Mutating a minibinder against a DjlA domain protein

The target is a co-chaperone DjlA N-terminal domain-containing protein from Myxococcota.

Target sequence: MHEQDKAILQSLVSVAWADGAFEQREREMLEALIESFGASEEDAVEIRTYADKERTLEDIPLTELSADDRRLLIQHAVVLSWVDGVQHEKEIQFLERLREQLNIPEDEAKSLIEVANHRAKNLLKLLEEEAAKE

Starting binder: NRKRRYYLFAPEMFTLQEIYEFSPNPSEKEIADVRREVYEVFKEFIKDEDNFDPKEFYEKAKEIVEKYFQ

The two are predicted to dock like this:
């Protein structure tokens, strides 16, 4: 696993903890991502260990994230905020805190968040349509 | 259906990261094109949840991104 990919996954772990909870389903998603990025056993253990401790936005390894990595991360955080099927006002306020922590310009972040919200809503709609067939 | 939401959101995150690897400034059209194709593959895999192999799905998603951007 490339160091950038590891930093992104650790940052996503911090976002998940800070946004409310890091429960069994968030851990299952993390395991899927670790496997997908081809993590060595050593990298996988490091990421899991990172996730075992409660994290805050201040734990994000900013010096390891490029400008593009940060823009990618805020889009991931938007998708994650929809994981329960709804996005509440507190998640919107949380995303503003994340934007400030990542030092992303307001106008750029607004555009990225809007697009990511649209994608997340479409994904949820498609899943609901598939579930209705069962 | 929380299980299915997690199975879809992780592929979404993975696919976006792969797109950025090939194109640092991808257009919304490029993202949408790739995502549409990845989602069609996802629908086939999720039809049989008990035999869903995340590794196999992610390899196909990676191929789709690579083929799109060459």
């Amino acid at each position: 696993m490339h160091e950038q990919d590891k930093a992104i996954l650790q940052s996503l772990v911090s976002v998940a903890w800070a946004d409310g909870a890091f429960e069994q389903r968030e851990r299952e998603m993390l395991e899927a991502l670790i496997e997908s990025f081809g993590a060595s056993e050593e990298d996988a253990v490091e990421i899991r260990t990172y996730a075992d401790k409660e994290r805050t936005l201040e734990d994000i390894p900013l010096t390891e994230l490029s400008a593009d990595d940060r823009r990618l991360l805020i889009q991931h955080a938007v998708v994650l905020s929809w994981v329960d099927g709804v996005q509440h006002e507190k998640e919107i306020q949380f995303l503003e805190r994340l934007r400030e922590q990542l030092n992303i310009p307001e106008d750029e972040a607004k555009s990225l968040i809007e697009v990511a919200n649209h994608r997340a809503k479409n994904l949820l709609k498609l899943l609901e349509e598939e579930a209705a067939k069962e | 259906n929380r299980k299915r939401r997690y199975y879809l959101f992780a592929p979404e995150m993975f696919t976006l990261q792969e797109i950025y690897e090939f194109s640092p400034n991808p257009s919304e059209k490029e993202i949408a094109d790739v995502r549409r194709e990845v989602y069609e593959v996802f629908k086939e895999f999720i039809k049989d949840e008990d035999n869903f192999d995340p590794k196999e799905f992610y390899e196909k998603a990676k191929e789709i991104v690579e083929k799109y951007f060459q």

Nothing here is measured in the lab: the structures are predicted, and each effect is judged from the computed interface.

The first mutant carries R4→K, R5→E, E12→D and F14→L, and the calculation disfavors it against the starting binder, which remains the template, the best design so far. In the template, R4 and E12 form salt bridges with target E134 and R119, R5 hydrogen-bonds to the backbone of target V83, and F14 rests on target F37. The mutant cannot be placed reliably. The charge reversal and the shortened acid are plausible causes, but neither is tested alone.

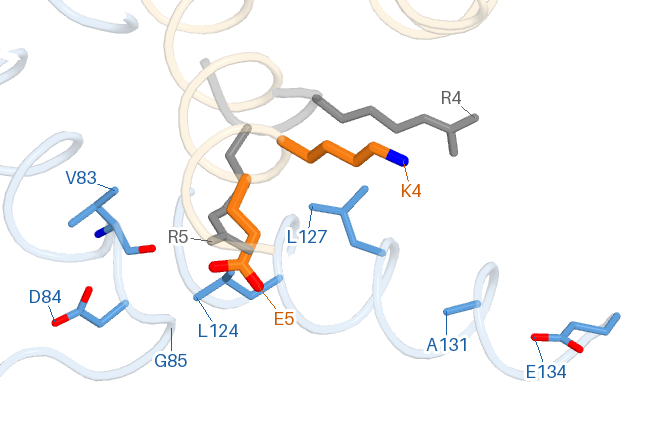
Binder R5→E and R4→K near target V83, L124, L127 and E134, with old side chains gray, new ones orange and target residues blue. Here and below, any dashes link polar atoms that lie close in one sampled model; the discussion ignores those that don't recur across predictions.

E28→R, in the binder's second helix, is disfavored. The original glutamate lies against target V115, while the mutant has no dependable pose. Target R119 is nearby, so an arginine here may bring positive charge to a surface that already has some.

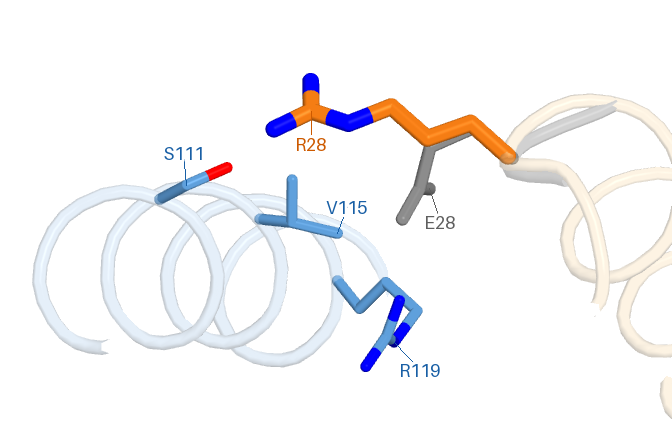
Binder E28→R, laid onto the template's pose, beside target S111, V115 and R119.

With L8→F, the calculation shows no real preference, and the template stays. The leucine sits against target L123 and L127, whereas the phenylalanine only grazes L123. Elsewhere, binder Y6 gains a hydrogen bond to the backbone of target R25. The ring seems tolerated, but a larger hydrophobic side chain does not necessarily pack better.

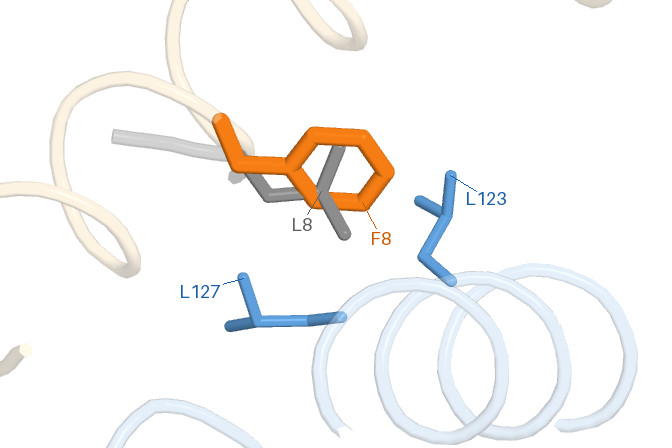
Binder L8→F beside target L123 and L127.

Y39→F also comes out about even and is not kept. The ring still lies on target L126 and now reaches E130, suggesting that the hydroxyl matters little. Binder K43 gains a salt bridge with target E130 but also approaches target K133, so attraction and repulsion may offset each other.

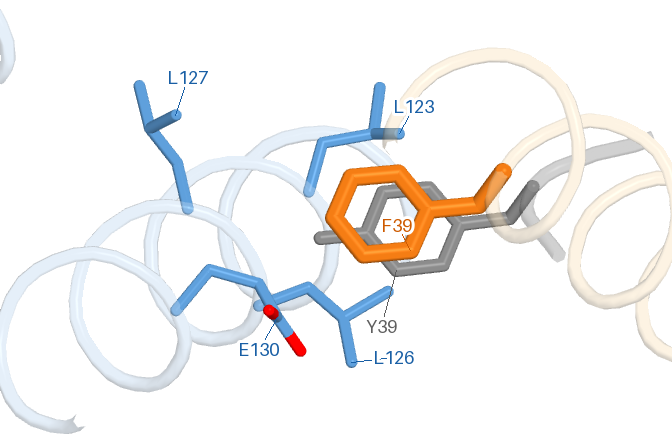
Binder Y39→F with target L123, L126, L127 and E130.

The next mutant combines R4→K, M13→I, Y20→H and K43→R, and is favored by the calculation. At binder position 13, isoleucine keeps target L33, H76 and L80, gives up M29 and V79, and adds F37. Its compact, branched shape may suit this largely hydrophobic patch. K4 trades the salt bridge with target E134 for contact with L127, H20 stays on target L72 without the hydrogen bond to Q75, and R43 settles against target L126. No single mutation can take the credit, and all four enter the template.

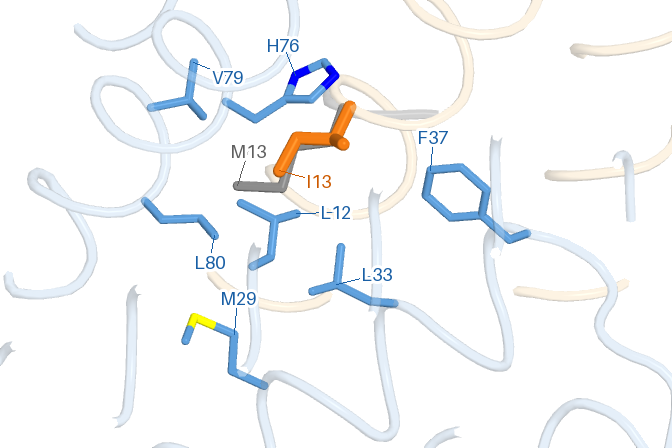
Binder M13→I among target M29, L33, F37, H76, V79 and L80.

K4→R, L8→S, E12→A and E21→D together are strongly disfavored, leaving no trustworthy pose. In the template, K4 and L8 lean on target L127, L8 and E12 touch target L123, E12 pairs with target R119, and E21 meets target H2. Serine and alanine would cover less of the leucines, and alanine cannot form the salt bridge, either of which could explain the loss.

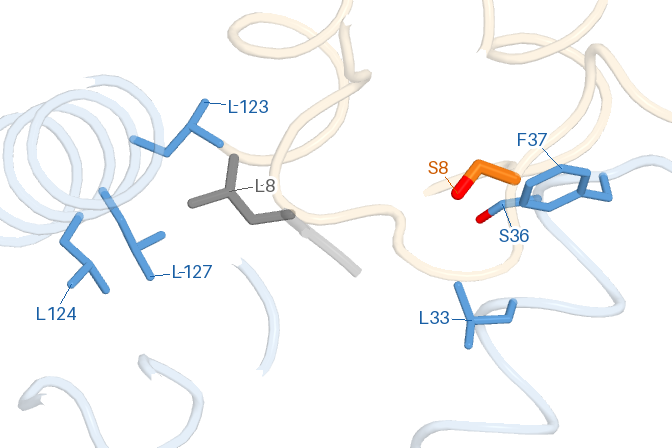
Binder L8→S, laid onto the template's pose, with target residues including L123, L124 and L127.

The calculation strongly disfavors E12→F on its own. The glutamate's salt bridge with target R119 is no longer possible, and the mutant has no reliable placement. Binder R35 lies near R119 in the starting model, so one reading is that, in this template, the acid is needed to offset two neighboring positive charges.

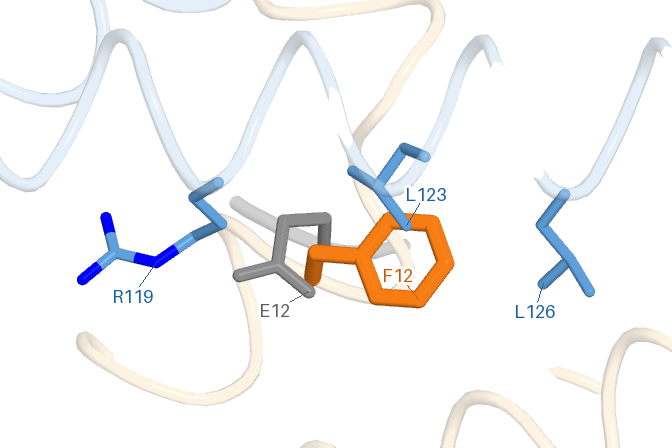
Binder E12→F, laid onto the template's pose, near target R119, L123 and L126.

A mutant with Y7→W, L8→F, Y39→L and I46→H is disfavored by a wide margin. The template has Y7 on target A32, L8 and Y39 on target L123, and I46 against target E130, but the new contacts are too uncertain to read. Since L8→F made little difference earlier, suspicion falls more on the bulky tryptophan, the lost ring at 39 or the more polar residue at 46.

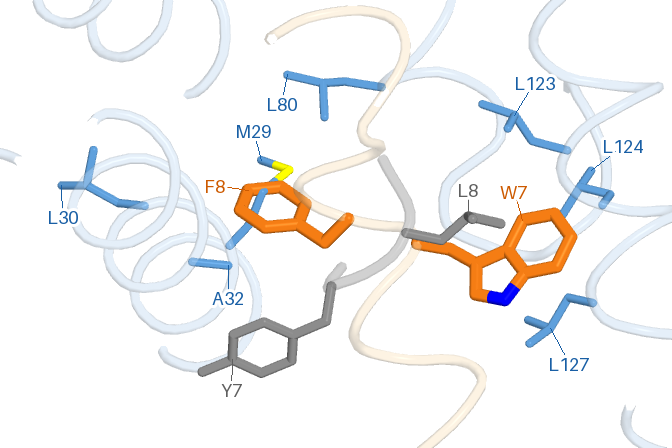
Binder Y7→W and L8→F, laid onto the template's pose, with target M29, A32, L123 and L127.

Y58→D, in the binder's third helix, is heavily disfavored. The tyrosine lies across target S36, F37 and G38, where a helix ends, and with aspartate no convincing complex emerges. A short, charged side chain probably cannot replace that broad ring contact, and it may also unsettle the binder's own fold.

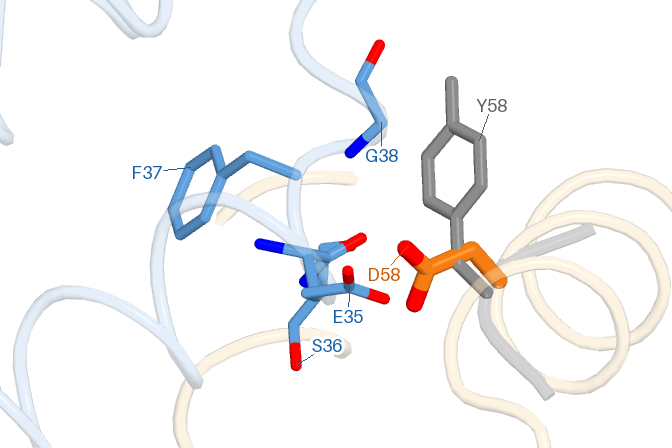
Binder Y58→D, laid onto the template's pose, beside target E35, S36, F37 and G38.

N1→S is favored and joins the template. The asparagine has no consistent target contact and the serine merely brushes target E134, so the local contacts do not explain the gain. Farther away, binder E12 picks up target V79, binder F42 meets target L127, and binder R35 hydrogen-bonds to the backbone of target R119, while binder R2, K4 and R5 lose interactions.

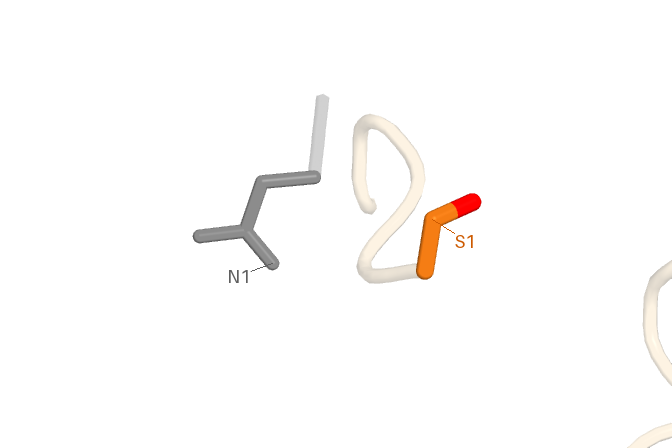
Binder N1→S, with the old binder laid onto the new pose and no target residue close enough to draw.

Combining Y6→W, Q17→M, H20→N and I46→N gives a strongly disfavored mutant with no settled pose. In the template, Y6 fits among target R25, M29 and V83, while Q17 touches target I8 and F37 and hydrogen-bonds to H76. Methionine would give up that bond, and tryptophan may crowd its site. The asparagines could also loosen the contacts of positions 20 and 46 with target L72 and E130.

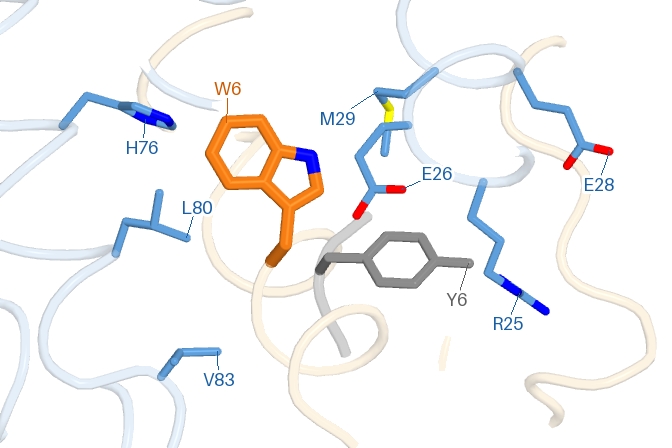
Binder Y6→W near target R25, E28, M29 and V83.

Y6→E, E12→M, F14→T and E21→N are likewise sharply disfavored as a set, and their contacts cannot be assigned. Two aromatic rings disappear, Y6 from target M29 and V83, and F14 from target S36 and F37. The acid beside target R119 is also removed while binder R35 remains. Lost packing and unbalanced charge may both contribute.

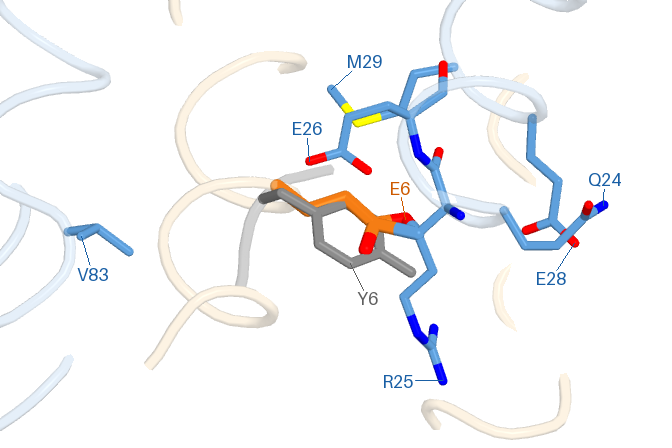
Binder Y6→E with target R25, E26, E28, M29 and V83.

The next mutant brings together E12→F, F14→L, R35→T and P54→G, and the calculation favors it, so all four are carried forward. The pose shifts. F12 keeps the glutamate's contacts with target V79 and R119 and adds L123, while L14 holds target F37 but leaves S36. T35 gives up the arginine's backbone hydrogen bond to target R119, along with the close approach of like charges. G54 only skims target E35, S36 and G38. Binder Y7 gains a hydrogen bond to target E35, and binder F9 reaches target L127.

E12→F alone was strongly disfavored, so its effect depends on the surrounding sequence. Removing R35 may make the acid unnecessary, freeing a ring to cover the hydrophobic surface. This remains an inference, since positions 1, 14 and 54 also differ from that earlier mutant.

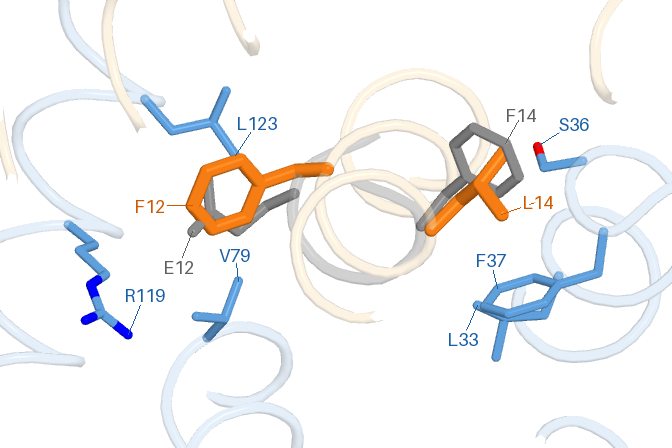
Binder E12→F and F14→L with target L33, S36, F37, V79, R119 and L123.

R2→N, R5→Y, Y7→H and I13→V are strongly disfavored together. N2 loses the salt bridge to target D84. Y5 lies on target L127 instead of hydrogen-bonding to the V83 backbone, and H7 keeps target A32 but not the bond to E35. The shorter V13 still touches target L33, F37 and H76 but no longer reaches V79 or L80. Both polar anchoring and central packing thin out, and their shares cannot be separated.

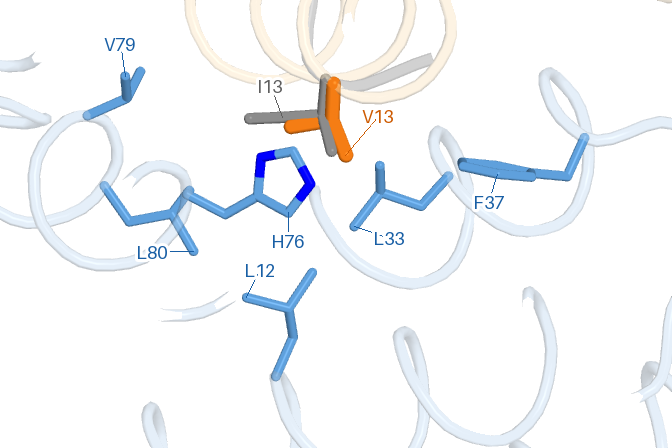
Binder I13→V among target L33, F37, H76, V79 and L80.

For R2→A, K3→W, Y6→M and L16→M, the calculation is essentially indifferent, and the template is retained. A2 and W3 make no lasting contact, so the salt bridge to target D84 and the contact with target E28 go, as does a possible repulsion from target R25. M6 preserves the tyrosine's packing against target R25, M29 and V83, while M16 has only a light hold on target H76. Positions 2 and 3 appear permissive, and a flexible hydrophobic chain seems adequate at 6.

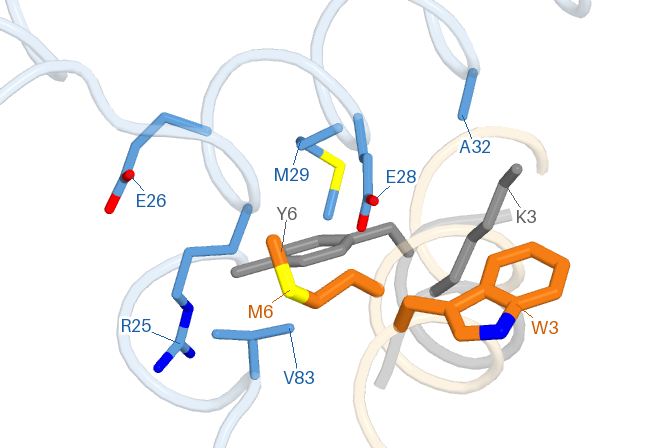
Binder Y6→M and K3→W near target R25, E28, M29 and V83.

A mutant carrying Y6→R, A10→L, I13→K and K55→H is disfavored by a large margin and has no credible pose. In the template, the small A10 sits against target A32 and L33, where leucine may not fit. Lysine at 13 would put a charge among target L33, F37, V79 and L80, and arginine at 6 would face target R25. Any of these could be costly, as could disturbing the contact of K55 with target G38.

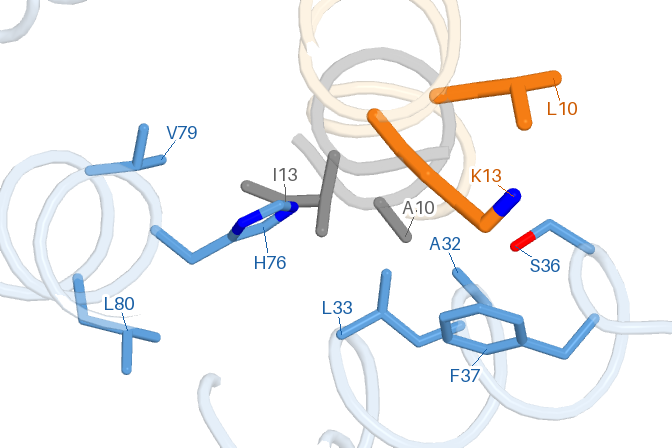
Binder I13→K and A10→L with target A32, L33, F37, H76, V79 and L80.

The best design overall, strongly favored over the start and with a confidently predicted interface, carries N1→S, R4→K, E12→F, M13→I, F14→L, Y20→H, R35→T, K43→R and P54→G.

Final binder: SRKKRYYLFAPFILTLQEIHEFSPNPSEKEIADVTREVYEVFREFIKDEDNFDGKEFYEKAKEIVEKYFQ

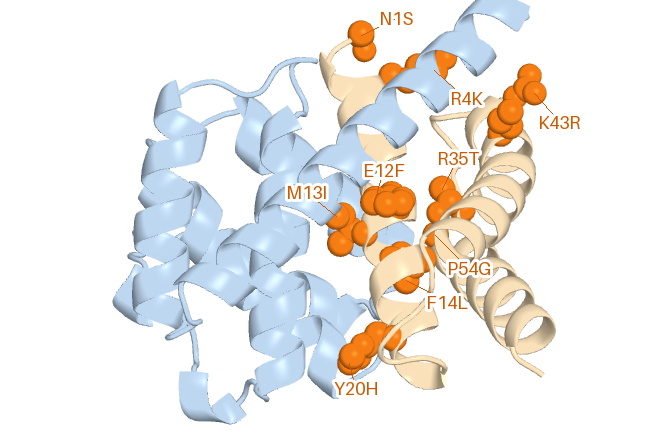
The whole final complex, with the target pale blue, the binder pale orange and side chains that differ from the start as orange spheres.

Against this target, the predictions favor a first helix with a well-fitted hydrophobic face. Binder F9 covers target V79, W82, V83 and nearby leucines, I13 spans target L33, F37, V79 and L80, and L14 adds to the cover on F37. Beside them, the models suggest a small residue at 10 and tyrosine or methionine at 6. Phenylalanine at 12 is favored only in the combination that also removes R35 from beside target R119.

Polar contacts surround this face: binder R5, Y7 and Q17 hydrogen-bond to the target's V83 backbone, E35 and H76, and binder E28 and R43 pair with target R119 and E130. Rings at binder positions 39 and 58 extend the packing to target L126 and F37. The clearest things to avoid are arginine at 28, aspartate at 58 and phenylalanine at 12 introduced alone. Less certainly, because those mutations came in groups, the predictions also argue against shrinking or charging 13, charging 6, enlarging 10 and stripping away the surrounding hydrogen bonds.